# Nanobody side chains against a DUF4189 domain-containing protein

The target was a DUF4189 domain-containing protein from Calothrix rhizosoleniae.

Target sequence: MTLIKFKQLATAVALSIPFIVVGAETTLAGSANYGSIAYSRRTGGMGWSTNYATRKAAERRATRECERYSGSGDCKPVVWVRNACAALATASNRGYGWAWNTRRDRAVQRALVECSKRGRFCKVRRVICPR

Starting nanobody, numbered sequentially along the chain: QVQLVESGGRLVQTGGSLRLSCAASGDTSSILAMGWFRQAPGKEREFVAAIDSSSGSTYYADSVAGRFTISRDNAKNTVALQMNSLKPEDTAIYYCAAEVLLSSGYTYTYWGQGTQVTVSS

Here is the predicted structure of the unmutated complex.
Amino acid sequence: MTLIKFKQLATAVALSIPFIVVGAETTLAGSANYGSIAYSRRTGGMGWSTNYATRKAAERRATRECERYSGSGDCKPVVWVRNACAALATASNRGYGWAWNTRRDRAVQRALVECSKRGRFCKVRRVICPR
Amino acid sequence: QVQLVESGGRLVQTGGSLRLSCAASGDTSSILAMGWFRQAPGKEREFVAAIDSSSGSTYYADSVAGRFTISRDNAKNTVALQMNSLKPEDTAIYYCAAEVLLSSGYTYTYWGQGTQVTVSS
Repeated sequence: MTLIKFKQLATAVALSIPFIVVGAETTLAGSANYGSIAYSRRTGGMGWSTNYATRKAAERRATRECERYSGSGDCKPVVWVRNACAALATASNRGYGWAWNTRRDRAVQRALVECSKRGRFCKVRRVICPR
Repeated sequence: QVQLVESGGRLVQTGGSLRLSCAASGDTSSILAMGWFRQAPGKEREFVAAIDSSSGSTYYADSVAGRFTISRDNAKNTVALQMNSLKPEDTAIYYCAAEVLLSSGYTYTYWGQGTQVTVSS
């Protein structure tokens, strides 16, 4: 995981991040079937991604999207899927539950159950079903 | 199968106080939590405060923490929201909510009809 040694270069786009790596996920278009959801417990912000060739790429994109709107620094991926559905449910205290299943409705049901163990008034925030 | 009746919404001035009340009736044995949500014109309904039925633990939105207090009355299925230091941005329709556990294992939320709170400058 040495690919992430880019912290010291604020404007060195070509050095810090092989930003071409983001494009490498498209070399096999038929295999771009990963997705992820990220969440900020501090702010309640979230982000998601679909159609990525790898788990890590999906997680990085979901996290970046979460941070773009939350600005919190605490966004992190909470679930990933390949050829399946993932669901995130969140509670009024920003607790959360997640699940995956091949069926959308079962992922949603389980996410709500898991959320209810951690808070009240849970609601579904996002469902993704990359294929 | 839960009915919720809110009361107490009215016009108050900035800096004022107001107490809302909500009584639940019907099949109240399955209630996991009661709480308050609000909806201002042009905005989505947002969480305000909740109290867990079994533990009594309370939860607040950041925007109201320290100013609002949710409590239960001795009748058990009645909750109140004490709102202090009111601001114009607290103007909204306030909805009582009750979360119940269904036999299916899902939760469901019952809503009251809402009570208007208006905070004038």

All structures and binding effects described here were computed, and none was measured.

## The surface facing Arg120 and Phe121

The first design placed T109F in CDR3 of the starting nanobody, the initial template, and left predicted binding about where it was. Binder Thr109 had rested against target Phe121, and the phenylalanine did the same. An aromatic ring evidently fitted here but offered no clear advantage over threonine, which was kept.

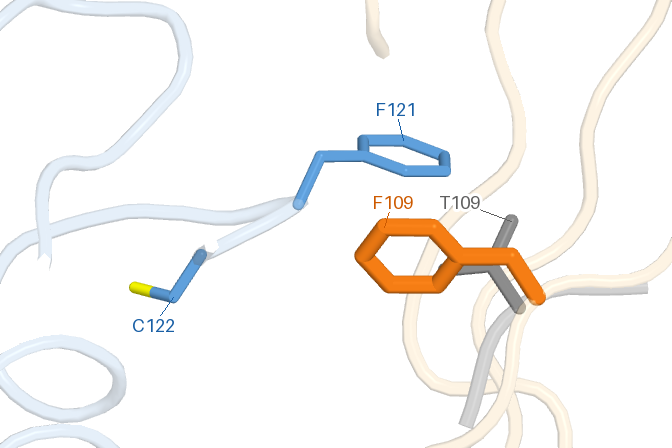
T109F is shown with target Phe121 and Cys122, with the old side chain in gray, the new one in orange and target residues in blue. The close-ups each come from a single predicted structure, whose polar contacts are dashed; only those that persist from model to model count as bonds in the text.

Once A33V was introduced into CDR1, the nanobody became a far weaker binder in the prediction. Ala33 had packed against both Arg120 and Phe121 of the target, whereas the valine design could not be placed on the target with confidence. Valine adds only two methyl groups, but it branches close to the backbone, and the space here was probably too tight for that. The template retained alanine.

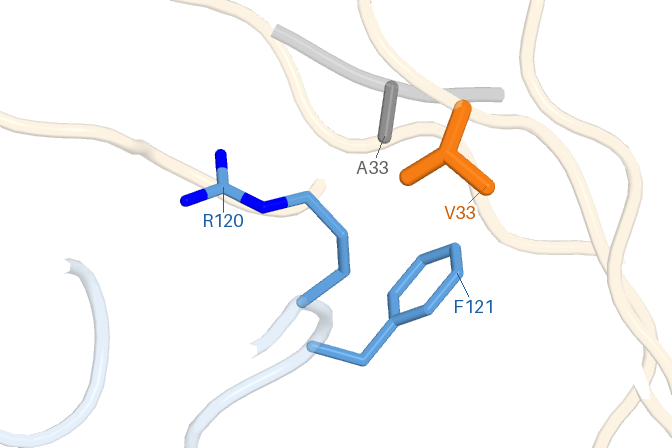
A33V is shown beside target Arg120 and Phe121.

I would call D52K, in CDR2, a loser for predicted binding, and it was dropped. Binder Asp52 had only grazed target Arg120, yet with lysine no reliable complex emerged. The replacement turned a negative charge into a positive one beside an arginine, so repulsion was a plausible cause.

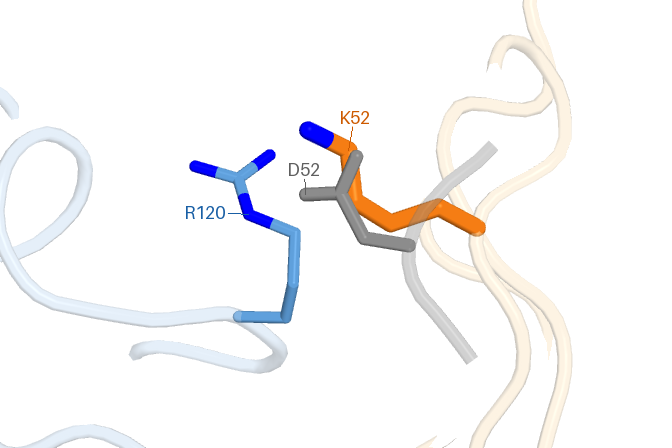
D52K is shown with target Arg120.

## CDR3 and the target helix

For predicted binding, the CDR3 replacement S104L was beneficial, and this design became the template. Ser104 had made no consistent contact with the target, while leucine just brushed Val113 in a target helix. Nearby, binder Tyr106 lost its hydrogen bond to target Gln109 and now lay against Val113. Leucine and valine are compatible nonpolar partners, but so light a touch hardly explained the gain, and a change in how the loop sat may have contributed.

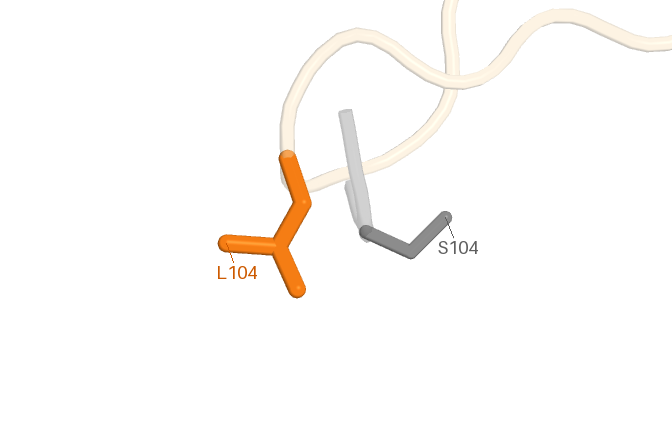
S104L is shown with the old binder laid onto the new pose and no target residue near enough to be drawn.

## CDR1 beside the target loop

The A33P variant, modelled with the target, appeared to be a much weaker binder and was set aside. Where binder Ala33 had fitted against target Arg120 and Phe121, proline yielded no dependable arrangement of the two proteins. Its ring adds bulk, restricts the backbone and removes an amide hydrogen. Taken with valine, this suggested that the position had little tolerance for changes in shape.

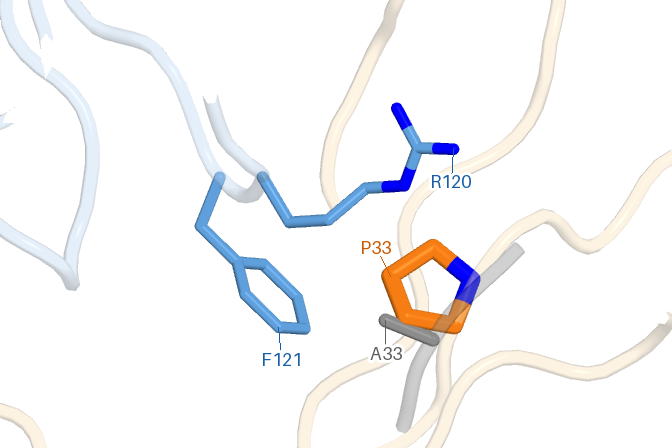
A33P is shown next to target Arg120 and Phe121.

## CDR3 from the helix to the loop

Y106H in the binder was expected to lower affinity, so tyrosine stayed. Tyr106 had packed on target Val113, whereas histidine lay against target Gln109 and formed a hydrogen bond with it. That bond apparently did not make up for what tyrosine had provided. An exposed polar group can already bond to water, so pairing it across an interface need not bring a net gain.

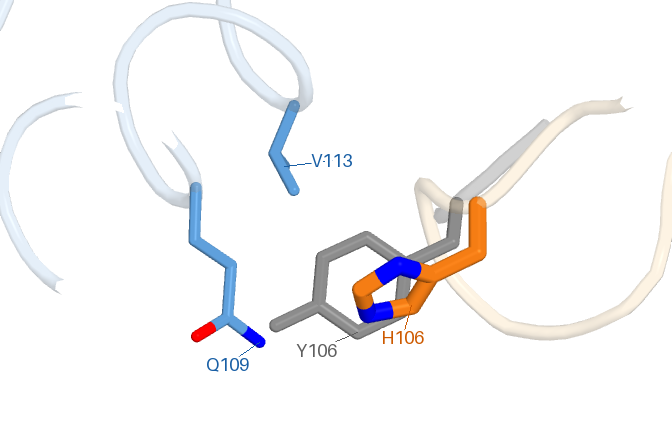
Y106H is shown with target Gln109 and Val113.

A97R, placed in the template at the base of CDR3, shifted predicted binding sharply for the worse and was not kept. Binder Ala97 had sat against target Phe121, and the arginine design had no trustworthy binding pose. A long, charged side chain probably crowded the space that the target's ring occupied above alanine's methyl group.

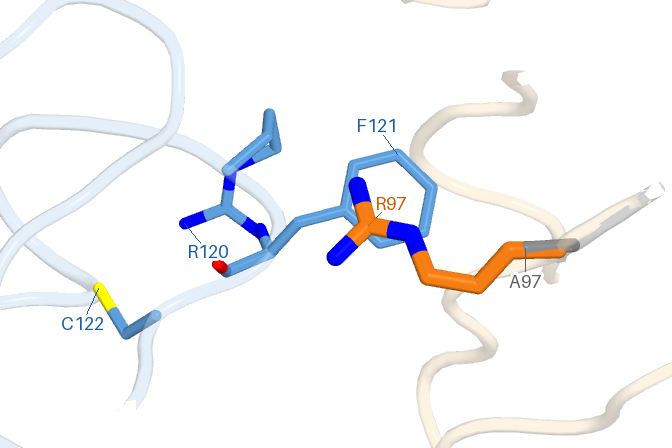
A97R is shown with target Arg120, Phe121 and Cys122, with the variant laid onto the earlier design's pose.

With E99W in CDR3, the nanobody became a far weaker predicted binder. Glu99 had packed against target Arg120 and Phe121, formed a salt bridge with the arginine and accepted a hydrogen bond from the Phe121 backbone. With tryptophan, the complex could no longer be modelled convincingly. An indole cannot do either polar job of a carboxylate, and it is much bulkier. Lost bonds and crowding may both have mattered, and glutamate remained.

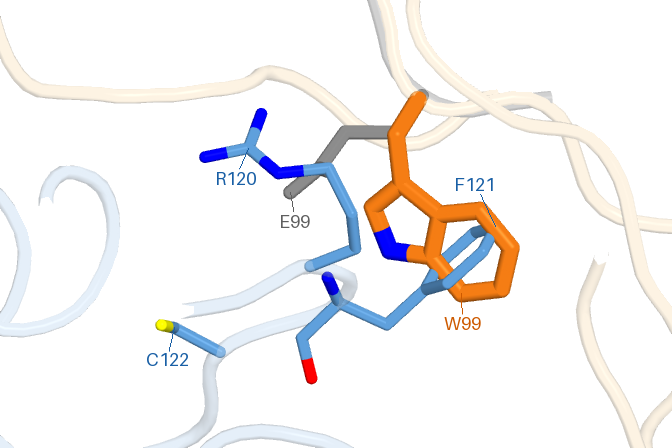
E99W is shown with target Arg120, Phe121 and Cys122, after overlaying the variant on the earlier design's pose.

I would count L104M as a loss for predicted binding, and the template kept leucine. Binder Leu104 had lightly touched target Val113, but methionine held no steady contact with the target. Both side chains are nonpolar and similar in size, so hydrophobicity alone did not appear to be enough at this CDR3 position.

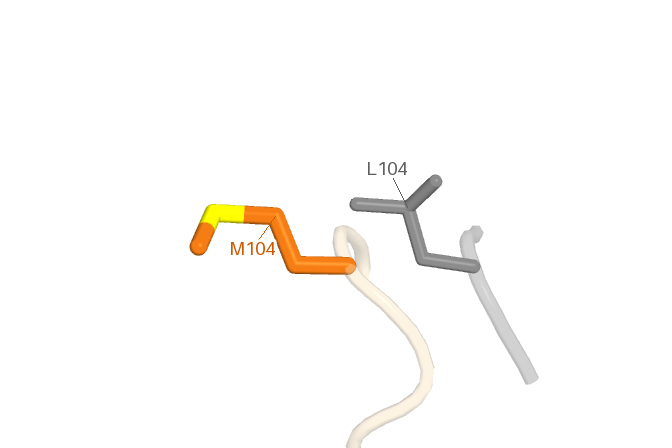
L104M is shown with no target residue close enough to be drawn.

## CDR2 and CDR1 around the target loops

For predicted binding, D52Q was inconsequential and was not adopted. Glutamine packed against target Arg120, which binder Asp52 had only skimmed, but the fuller contact brought no clear gain. This design also put the lysine result in context. The negative charge at position 52 seemed dispensable, so the earlier loss more likely came from lysine's positive charge or length.

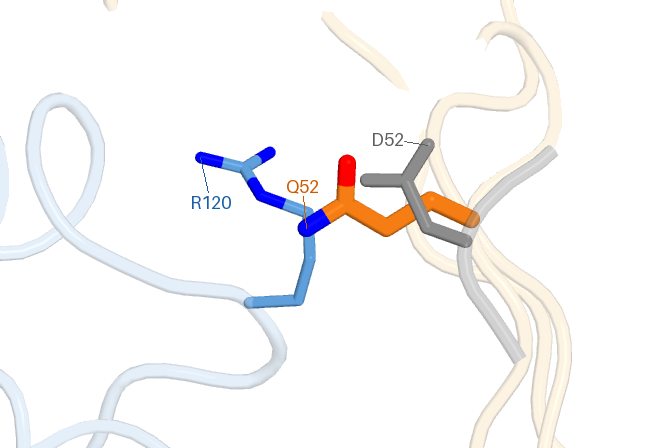
D52Q is shown beside target Arg120.

The A50Y variant was seemingly a stronger binder in the modelled complex, and it became the template, with Leu104 carried along. In CDR2, Ala50 had reached only target Phe121. Tyrosine kept that contact, extended to target Ser92, Asn93 and Arg120, and formed a hydrogen bond with Asn93. The gain probably came from bridging two target loops, a task suited to a broad ring with a polar tip. Unlike Ala33 and Ala97, this alanine beside Phe121 evidently had room to grow.

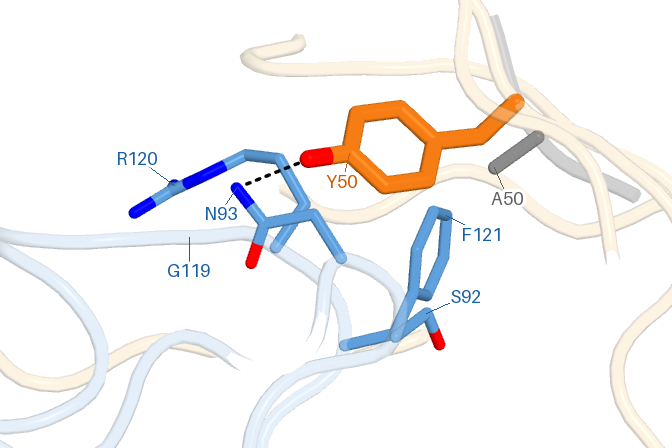
A50Y is shown with target Ser92, Asn93, Gly119, Arg120 and Phe121.

G35R, at the end of the binder's CDR1, was expected to lower affinity greatly and was discarded. Gly35 had made only a glancing contact with target Phe121, and arginine left the binding pose uncertain. Glycine's value may have been the space it left for that ring, space which an arginine would fill while also bringing positive charge near target Arg120.

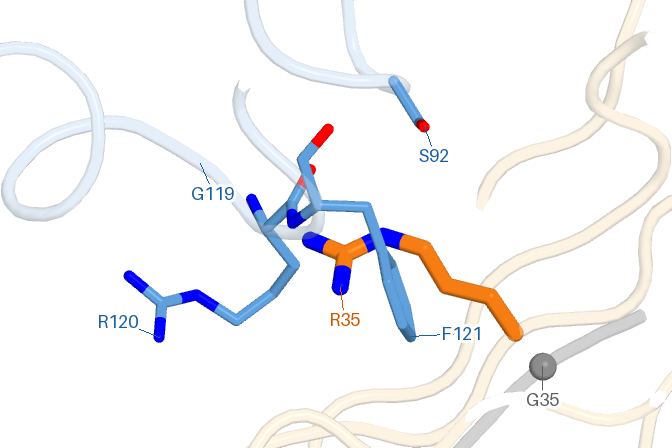
G35R is shown with target Ser92, Gly119, Arg120 and Phe121, with the variant laid onto the earlier design's pose.

## The helix-facing side of CDR3

Placing Y106R in the template left predicted binding essentially unchanged, and tyrosine was retained. Binder Tyr106 had packed against target Val113, while arginine only brushed Val113 and Gln109. Close aromatic packing therefore seemed unnecessary here. Both residues are longer than histidine, so reach may have mattered, although the contacts did not settle the question.

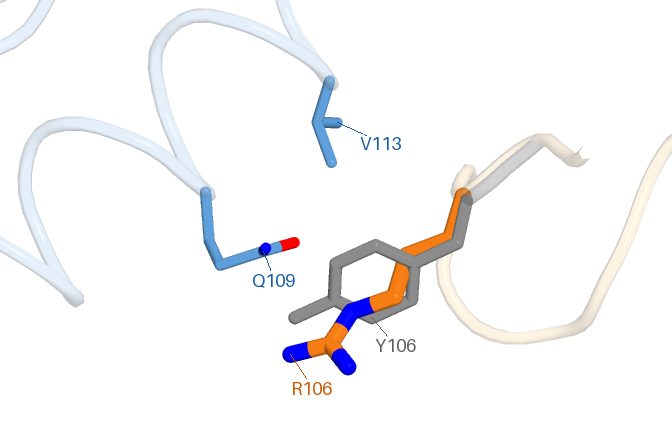
Y106R is shown with target Gln109 and Val113.

Once L104R was introduced, the nanobody was predicted to bind neither more tightly nor more weakly, and leucine stayed. Arginine grazed target Val113 just as leucine had. A charged residue matching leucine argued against a simple hydrophobic requirement at binder position 104. The two preferred residues both touched Val113, while serine and methionine did not do so steadily, but such faint contact was thin evidence for a cause.

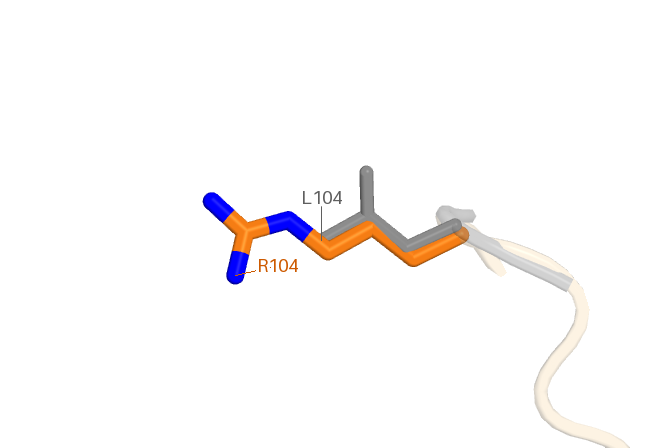
L104R is shown with no target residue within drawing range.

## CDR1 and CDR2 around Phe121

I would call A33W a heavy loser for predicted binding, and it was not carried forward. The packing of binder Ala33 against target Arg120 and Phe121 gave way to a complex with no well-defined pose. Tryptophan can stack well with arginine and phenylalanine, but only where it has room. Valine, proline and tryptophan together suggested a space fitted closely to a methyl group.

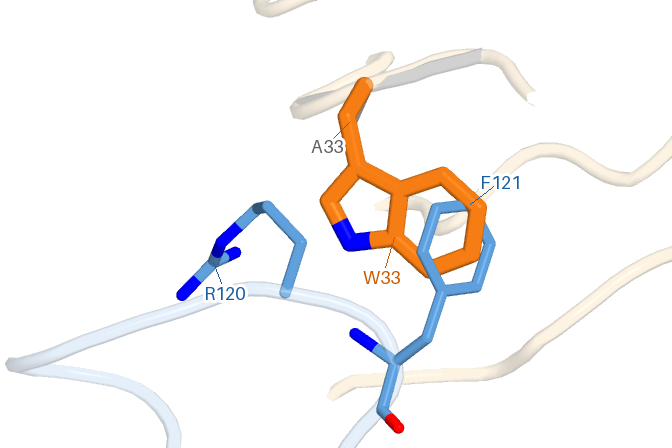
A33W is shown with target Arg120 and Phe121, with the variant overlaid on the earlier design's pose.

For predicted binding, G35P was very harmful, so glycine remained. Binder Gly35 had scarcely touched target Phe121, yet the proline design could not be positioned reliably. Proline and arginine differ widely in chemistry, but both put a side chain where there had been none, which again pointed to a need for space. Proline may also have distorted the local backbone.

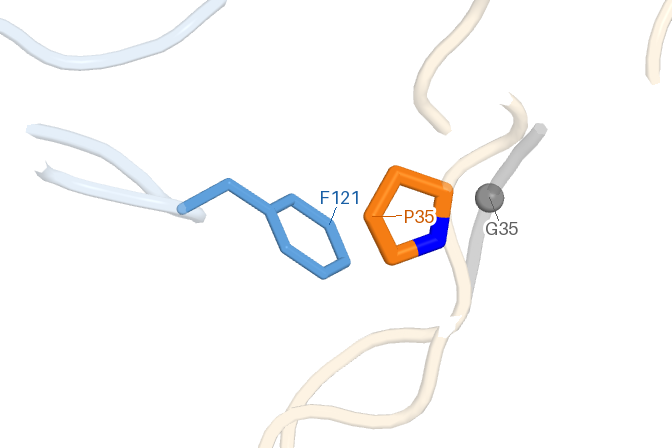
G35P is shown with target Phe121, with the variant laid onto the earlier design's pose.

The Y50E variant, modelled against the target, appeared to be a far weaker binder, and tyrosine was kept. Binder Tyr50 had spanned target Ser92, Asn93, Arg120 and Phe121 and hydrogen-bonded to Asn93, whereas glutamate gave no credible pose. Losing the ring was probably not the whole explanation, since alanine had supported a defined complex. A carboxylate buried beside Phe121 may have been costly, even with Arg120 nearby.

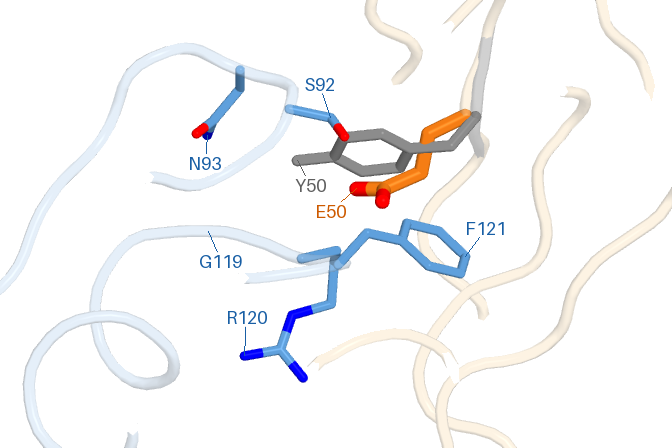
Y50E is shown with target Ser92, Asn93, Gly119, Arg120 and Phe121, with the variant laid onto the earlier design's pose.

## The whole interface

The best design overall carried S104L and A50Y. It was predicted to bind far better than the starting nanobody, although its modelled interface was only moderately certain.

Final sequence: QVQLVESGGRLVQTGGSLRLSCAASGDTSSILAMGWFRQAPGKEREFVAYIDSSSGSTYYADSVAGRFTISRDNAKNTVALQMNSLKPEDTAIYYCAAEVLLSLGYTYTYWGQGTQVTVSS

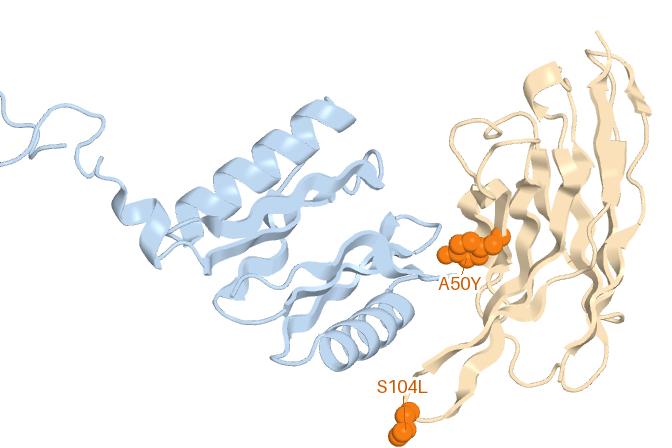
The final complex is shown with the target in pale blue, the binder in pale orange and the side chains that differ from the start as orange spheres.

The predictions favored a binder built around the target loop bearing Arg120 and Phe121. Binder Ala33, Phe37, Tyr50, Ala97, Glu99 and Thr109 surrounded the phenylalanine, while Leu32, Ala33, Tyr50 and Glu99 packed against the arginine. The preferred arrangement had very small residues at binder positions 33, 35 and 97, and a glutamate at 99 to pair with Arg120 and the Phe121 backbone. At position 50 it had a tyrosine that also reached target Ser92 and Asn93. Binder Phe47, Tyr59 and Asp62 met target Ser92, Asn93 and Arg94 respectively, the last through a salt bridge, but their importance went untested.

Other positions allowed more choice. Leucine or arginine suited binder position 104, and tyrosine or arginine suited 106, both facing the target helix at Val113. Position 52 accepted aspartate or glutamate's neutral counterpart, glutamine, and 109 accepted threonine or phenylalanine. The predictions argued against serine or methionine at 104, histidine at 106 and lysine at 52. They argued most strongly against added bulk at 33, 35 or 97, proline at 33 or 35, a negative charge at 50, and trading the carboxylate at 99 for a large aromatic ring.